Antibody Fv variants against the bacterial ribonuclease P protein component

The site on the bacterial ribonuclease P protein component posed a problem of mixed chemistry: its strands presented arginine and lysine alongside leucine and tryptophan, and nearby helices added charges of both signs. Any binder covering it had to accommodate charged and nonpolar groups side by side.

Target sequence: MPRRARLGRGTELTACWEEGRKLRTPSLDLAWRANQAGHPRLGIVVPRFQQTAVARNRLRRRLREVLRRGPLHTLPPVDLVVRAKRTAYAASFAVLRAELTEATARIA

Starting Fv: VH: QVQLVQSGAEVKKPGASVKVSCKASGYTSTDYMINWVRQAPGQGLEWMGDISTKYGSTMYDKKFQGRVTMTRDTSISTAYMELSRLRSDDTAVYYCARSSVRRRREGKFPVWGQGTTVTVSS VL: DIQMTQSPSFLSASVGDRVTITCRASQGISNGLAWYQQKPEKAPKRLIYAASNLESGVPSRFSGSGSGTEFTLTISSLQPEDFATYYCQQNEFVPFTFGQGTKLEIK

Computed backbone of the complex, before any changes:
């Protein structure tokens, strides 16, 4: 995922959750708001939920890969934060892709 | 003070479309959301979707996806909701309601329009 | 989607009574909950936002409490003008959803 497509930490992430629209899926919470960058910027949050660092990093990489392959190219200019729920650790790649594809298609 | 004034009542046949307007008056900025909520006779409130008046971006409830189009014209501070392929169960009062995109403590939907009755009958 | 369940659906009470209406969310919504009053043939009027914040101009006999999944609207001393239908609404996650309503009748 290109660096310019990465959402910064801290205040930008907080702004999406506090001021943006939010959508919930079985495995994920999404928050987004329009930006001034002219292109999508993506943040990924994977809480530990008492999982190993290996499992957490794997889930983060899977979410990043799903977003890079599709939504990054089709989203309007929004800051989007994707936060994994506990159930995301048990979800297959196909499930995560289906959920993100459907959810981001509603962001228009 | 901000008011939302909606267009007048409509009578339509099944299969037609209706376009309801919602004009903001008073002290307004373009940085707010207009939500559309309907209420069938004797029934509760049903959120249909919203539109950002600043950016024009929309979000629709899945029930209305494919039949509803929300637009706005910032030059006259007016939002529109168009519902196509009308059925008799689309008979309802349609409300617009303003919400802010700012501050988590402000909440949503402080200002409502007066409602627009849409009757769908053969 | 988040389901909002109000209890009771109907309530009959006398002037001066303390009235409580409960709203339950199927998933946690933090404090993203509003309460509305609707009189016949009128648009809804917001009473409470962010679960507990009283709207300007709303009498202090109205109060809201709760967070997460359980929320309560209380009218401390019922007045004749409080005859109406009351709705809760979650506005934390789209699609925003309303409870089915509580019709309050004055005895």
């Amino acid at each position: 995922m290109p660096r310019r497509a990465r959402l910064g930490r801290g205040t930008e992430l907080t702004a999406c959750w506090e001021e943006g629209r939010k959508l919930r899926t079985p495995s994920l919470d999404l928050a987004w708001r329009a930006n001034q960058a002219g292109h999508p910027r993506l943040g990924i949050v994977v809480p530990r939920f008492q999982q190993t660092a290996v499992a957490r990093n794997r889930l983060r990489r899977r979410l990043r890969e799903v977003l890079r392959r599709g939504p990054l190219h089709t989203l309007p200019p929004v800051d989007l934060v994707v936060r994994a729920k506990r159930t995301a650790y048990a979800a297959s790649f196909a499930v995560l892709r289906a959920e993100l594809t459907e959810a981001t298609a509603r962001i228009a | 003070q901000v008011q939302l004034v909606q267009s007048g009542a409509e009578v339509k046949k099944p299969g037609a479309s209706v376009k309801v307007s919602c004009k903001a008056s008073g002290y307004t900025s373009t940085d707010y959301m207009i939500n559309w909520v309907r209420q069938a006779p004797g029934q509760g409130l049903e959120w249909m979707g919203d539109i950002s008046t600043k950016y024009g971006s929309t979000m629709y409830d899945k029930k209305f996806q494919g039949r509803v189009t929300m637009t706005r014209d910032t030059s006259i501070s007016t939002a529109y909701m168009e519902l196509s392929r009308l059925r008799s169960d689309d008979t309802a009062v349609y409300y617009c309601a303003r919400s802010s995109v700012r501050r988590r403590r402000e909440g949503k939907f402080p200002v409502w329009g007066q409602g627009t009755t849409v009757t769908v009958s053969s | 989607d988040i389901q909002m369940t109000q209890s009771p659906s109907f309530l009959s009470a006398s002037v001066g009574d303390r009235v409580t209406i409960t709203c339950r969310a199927s998933q946690g919504i933090s404090n993203g909950l509003a309460w509305y009053q609707q009189k016949p043939e009128k648009a809804p009027k917001r009473l409470i936002y962010a679960a507990s914040n009283l709207e300007s101009g709303v009498p202090s006999r109205f109060s809201g409490s709760g967070s997460g999944t359980e929320f309560t609207l209380t009218i401390s001393s019922l007045q004749p003008e409080d005859f109406a239908t009351y709705y809760c609404q979650q506005n934390e996650f789209v699609p925003f959803t309303f409870g089915q309503g509580t019709k309050l009748e004055i005895k």

All structures and effects were derived by computation, not from experiment. Binder residues are marked HC (heavy chain) or LC (light chain) and numbered sequentially along each chain. The starting Fv served as the first running best.

The CDR-H2 mutation HC D50Y was predicted to weaken binding greatly. The aspartate had formed a salt bridge with target R21, which a bulky, neutral tyrosine could not reproduce. Losing that charge pair may explain why the variant found no reliable binding position.

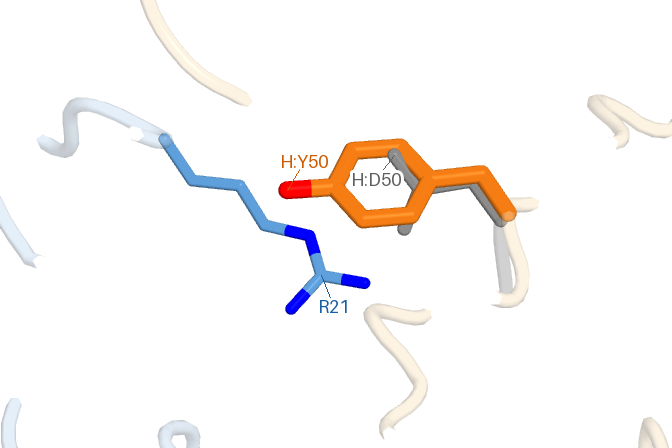
HC D50Y overlaid on the earlier pose near target R21, with the old side chain gray, the new one orange and the target blue. Each close-up shows one of several predicted models, with close polar atoms joined by dashes; the discussion ignores those that don't recur across predictions.

When LC F93Q was applied in CDR-L3, modelled binding stayed about the same, and the running best was retained. The phenylalanine had rested against target K22, L23 and R24, whereas the glutamine only grazed R21 in a different pose. These contacts did not explain why the loss of the ring was tolerated.

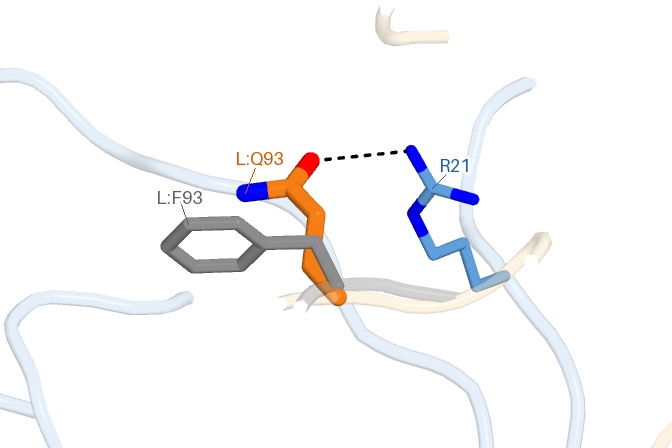
LC F93Q near target R21, with the old binder overlaid on the new pose.

The HC Y55S variant was expected to bind far more tightly than the running best, and it took that place. The CDR-H2 tyrosine had leaned on target A34, while the serine made no lasting contact. Removing a bulky ring perhaps let the rest of the interface settle more comfortably.

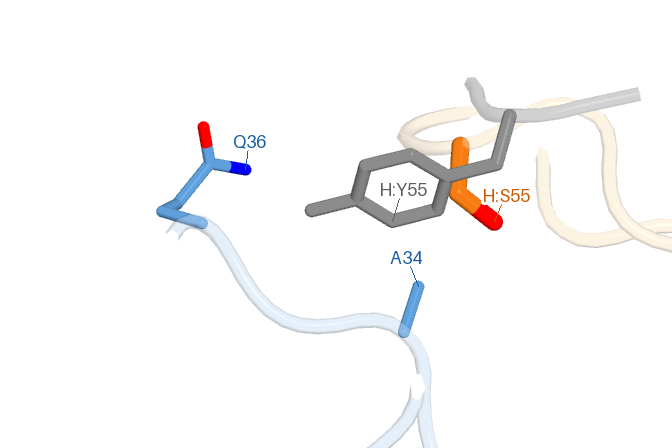
HC Y55S with target A34 and Q36.

HC M33I/G107N with LC V94P probably impaired binding, according to the prediction, and was dropped. The pose changed, and HC position 33 in CDR-H1 traded a faint touch on target R21 for packing against R106. HC position 107 in CDR-H3 remained unengaged. LC P94 gained a backbone hydrogen bond to target R21 and contact with W32, but lost the valine's backbone pairing with K22. Proline's lack of an amide hydrogen may have mattered, although this mutation was not tested alone.

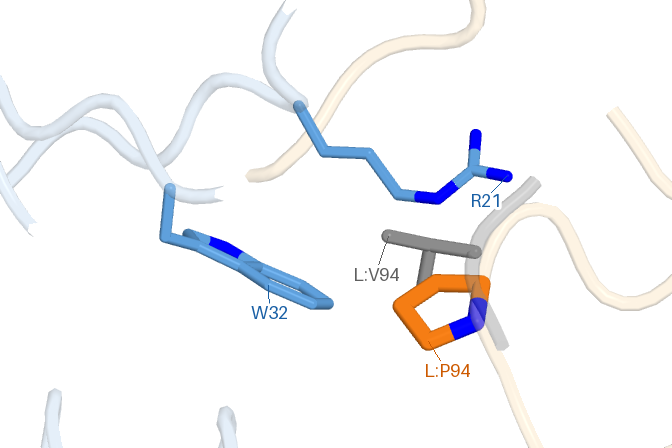
LC V94P near target R21 and W32, in the new pose.

HC M33D/M59Q was computed to weaken binding severely, leaving no dependable pose. HC M33 had brushed target R21, and HC M59 in CDR-H2 had lain against W32 and R106. Polar replacements plausibly sacrificed nonpolar packing, though their effects could not be separated.

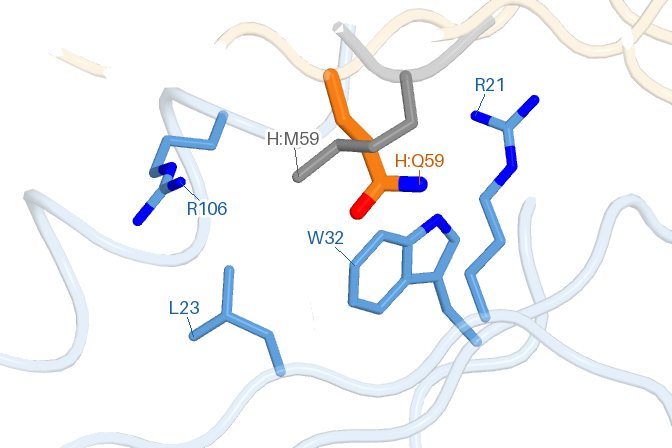
HC M59Q with target R21, L23, W32 and R106.

When LC E92R was applied in CDR-L3, predicted binding fell sharply. The glutamate's salt bridge with target K22 disappeared, the pose shifted, and the arginine found no stable partner. A positive charge was presumably unwelcome beside this basic strand.

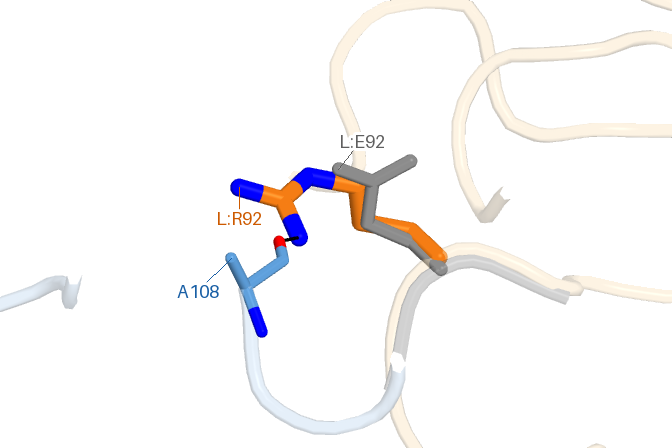
LC E92R near target A108, in the new pose.

The HC M33A/K54T/T58I variant was expected to bind far more weakly than the running best. It could not be placed with confidence. Neither HC K54 nor HC T58 in CDR-H2 had held a steady contact, and HC M33 had only skimmed target R21, so direct contacts explained little of the loss.

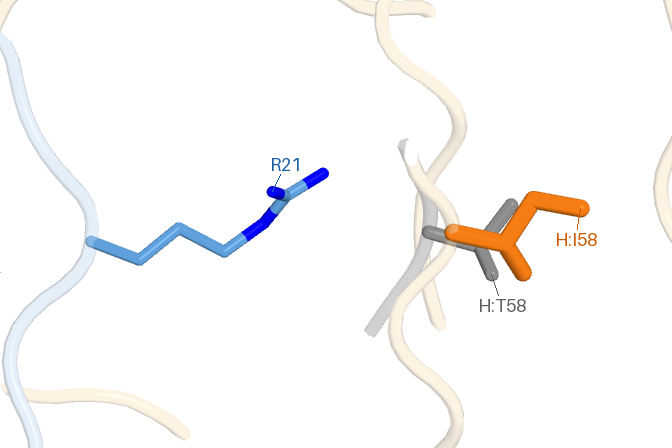
HC T58I near target R21, overlaid on the earlier pose.

HC S55D/R104H with LC F93R probably impaired binding heavily, as modelled, and no clear pose emerged. HC S55 had been unengaged, and HC R104 in CDR-H3 had sat near the like charge of target K22. LC F93 had covered target K22, L23 and R24, where an arginine could have met repulsion, though the other mutations may have contributed.

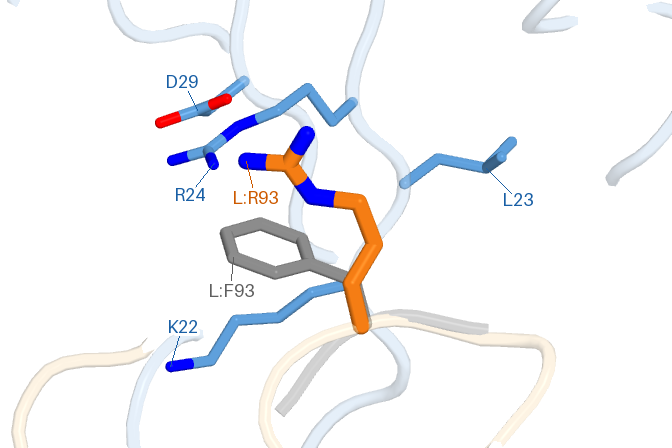
LC F93R near target K22, L23, R24 and D29, overlaid on the earlier pose.

HC S55Y/M59Q/S99T, spanning CDR-H2 and CDR-H3, was predicted to weaken binding greatly and gave no reliable pose. It restored the less favorable tyrosine and removed the methionine that had rested on target W32 and R106, either of which could have hurt. HC S99 had made no lasting contact.

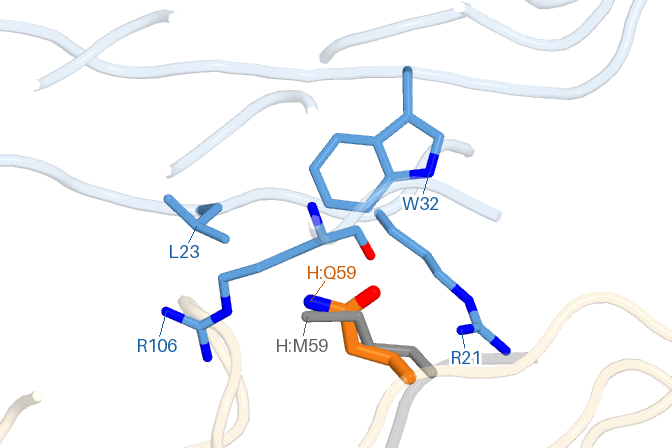
HC M59Q beside target R21, L23, W32 and R106.

When HC S57T and LC E92F were applied, computed binding became much weaker. In an altered pose, the CDR-H2 threonine hydrogen-bonded to target R106, where the serine had lacked a steady partner, and the phenylalanine met target P76 and P77. These gains apparently did not offset the rearrangement and the lost salt bridge to target K22.

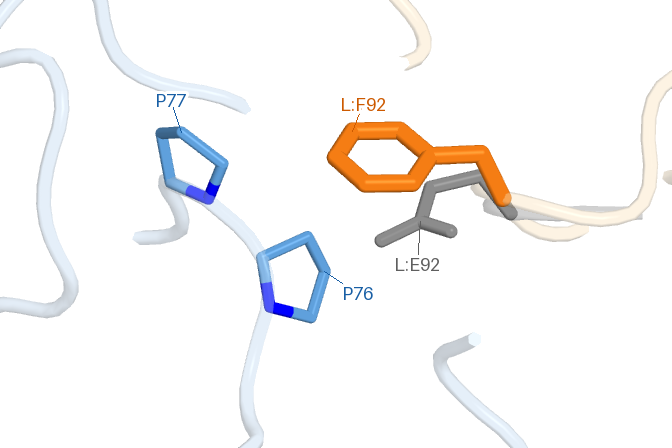
LC E92F near target P76 and P77, in the new pose.

The variant carrying HC I51V and LC F93M was expected to bind far more weakly, and its placement was uncertain. HC I51 in CDR-H2 had not engaged the target, while LC F93 had spanned target K22, L23 and R24. Because glutamine had been tolerated at LC position 93, loss of the ring alone was an incomplete explanation.

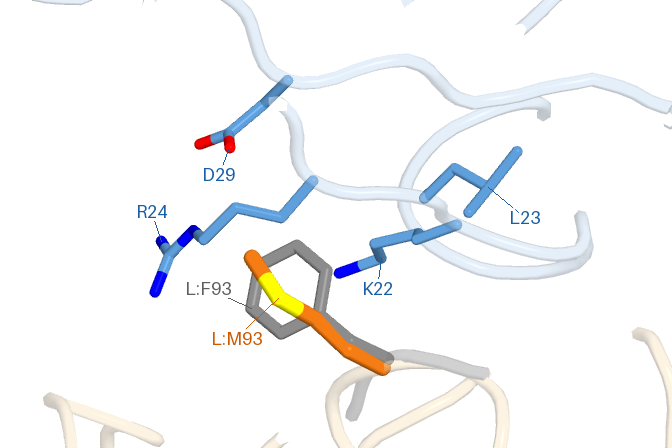
LC F93M near target K22, L23, R24 and D29, overlaid on the earlier pose.

HC M33E/M59Q with LC S30N probably impaired binding severely, by prediction, and yielded no settled pose. LC S30 in CDR-L1 had lacked a stable contact, and HC M33 had only grazed target R21. Every design containing HC M59Q fared badly, suggesting that the methionine's packing on target W32 and R106 mattered, although none isolated it.

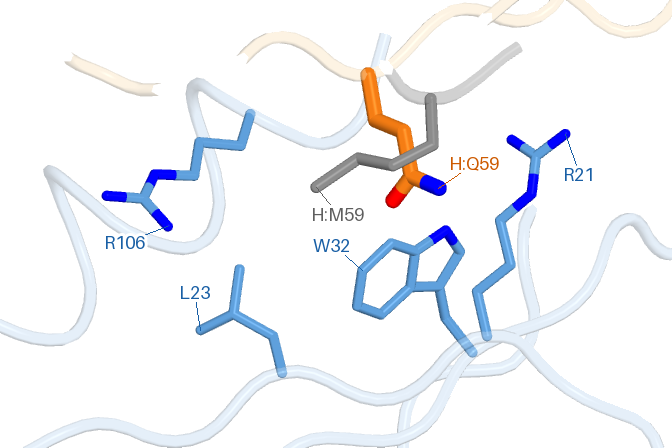
HC M59Q among target R21, L23, W32 and R106.

HC R104Y with LC V94L, in the two CDR3 loops, was predicted to strengthen binding and joined HC Y55S in the running best. The tyrosine removed a positive charge from near target K22 and lay against E18. The longer leucine reached target R21 and W32 while keeping the backbone hydrogen bond with K22. Reduced repulsion, added packing or both could have been responsible.

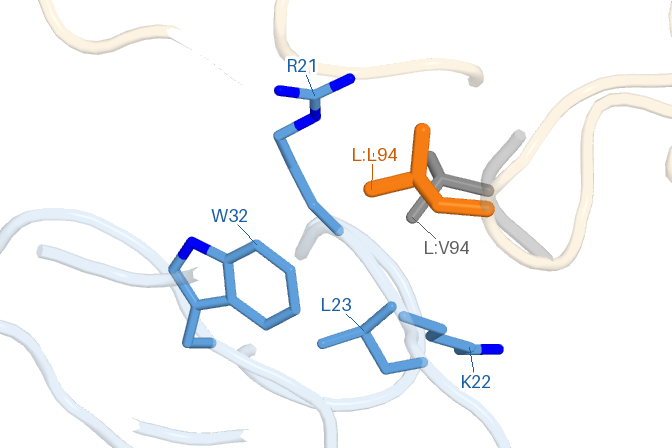
LC V94L with target R21, K22, L23 and W32.

When LC I29V/L94I/F96Y was applied, modelled binding strengthened, and all three mutations were carried forward. LC I94 kept its contact with target R21 and its backbone bond with K22, but exchanged W32 for L23. LC position 29 in CDR-L1 stayed unengaged, and LC position 96 in CDR-L3 lost a faint touch on target R21. Elsewhere, HC M33 now packed against that arginine and HC S57 hydrogen-bonded to it, suggesting a closer overall fit that could not be assigned to one mutation.

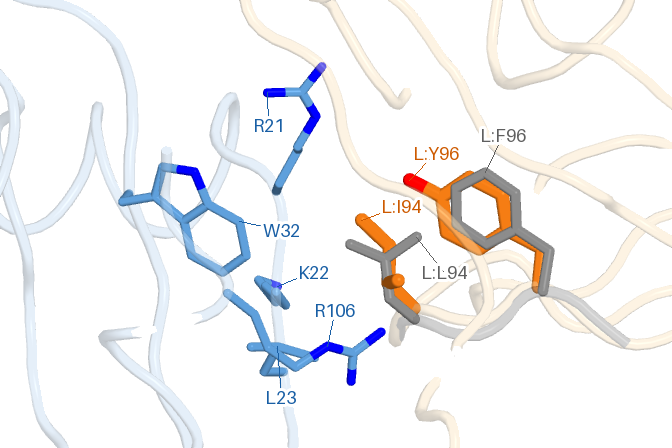
LC L94I/F96Y with target R21, K22, L23, W32 and R106.

The variant carrying HC I51Y/S57I and LC E92D was expected to bind far more weakly than the running best, and it had no trustworthy pose. HC I51 had lightly touched target R21, HC S57 had hydrogen-bonded to it, and LC E92 had paired with K22. Added bulk, the lost serine hydroxyl or aspartate's shorter reach could each have disturbed this arrangement.

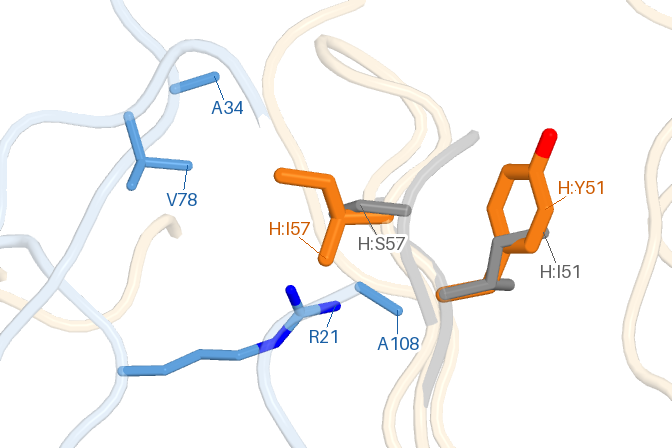
HC I51Y/S57I near target R21, A34, V78 and A108, overlaid on the earlier pose.

The best design overall carried HC Y55S/R104Y and LC I29V/V94I/F96Y. It was predicted to bind far better than the starting Fv, through a confidently modelled interface.

Final Fv: VH: QVQLVQSGAEVKKPGASVKVSCKASGYTSTDYMINWVRQAPGQGLEWMGDISTKSGSTMYDKKFQGRVTMTRDTSISTAYMELSRLRSDDTAVYYCARSSVRRYREGKFPVWGQGTTVTVSS VL: DIQMTQSPSFLSASVGDRVTITCRASQGVSNGLAWYQQKPEKAPKRLIYAASNLESGVPSRFSGSGSGTEFTLTISSLQPEDFATYYCQQNEFIPYTFGQGTKLEIK

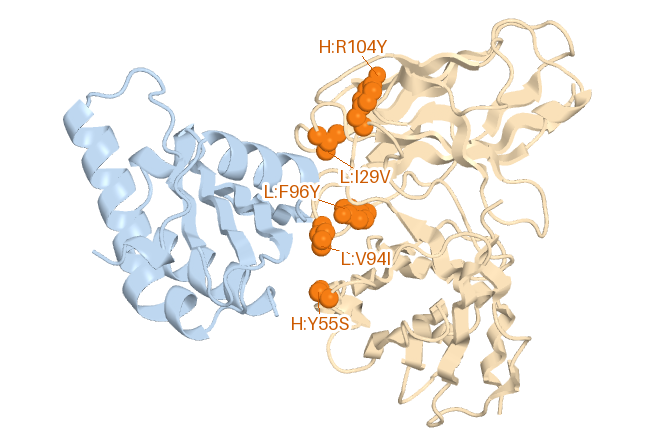
The final complex, with the target pale blue, the binder pale orange and side chains that differ from the start as orange spheres.

The predictions favored a binder fitted to the target strand from R21 to R24. Acidic side chains at HC 50 and LC 92 paired with target R21 and K22, respectively. Methionines at HC 33 and HC 59 and a small hydroxyl side chain at HC 57 surrounded target R21, with HC M59 also reaching W32 and R106. A branched nonpolar residue at LC 94 combined packing with a backbone bond to target K22. LC F93 covered the strand, although glutamine was tolerated in another pose. At the edges, LC G28 hydrogen-bonded to target R24, HC Y60 did so to R106, and HC K62 formed a salt bridge with E102.

The predictions also favored serine over tyrosine at HC 55 and, less certainly, tyrosine over arginine at HC 104. They argued against removing either acidic anchor and, on the evidence of combined mutations only, against polar replacements for the methionines or proline at LC 94.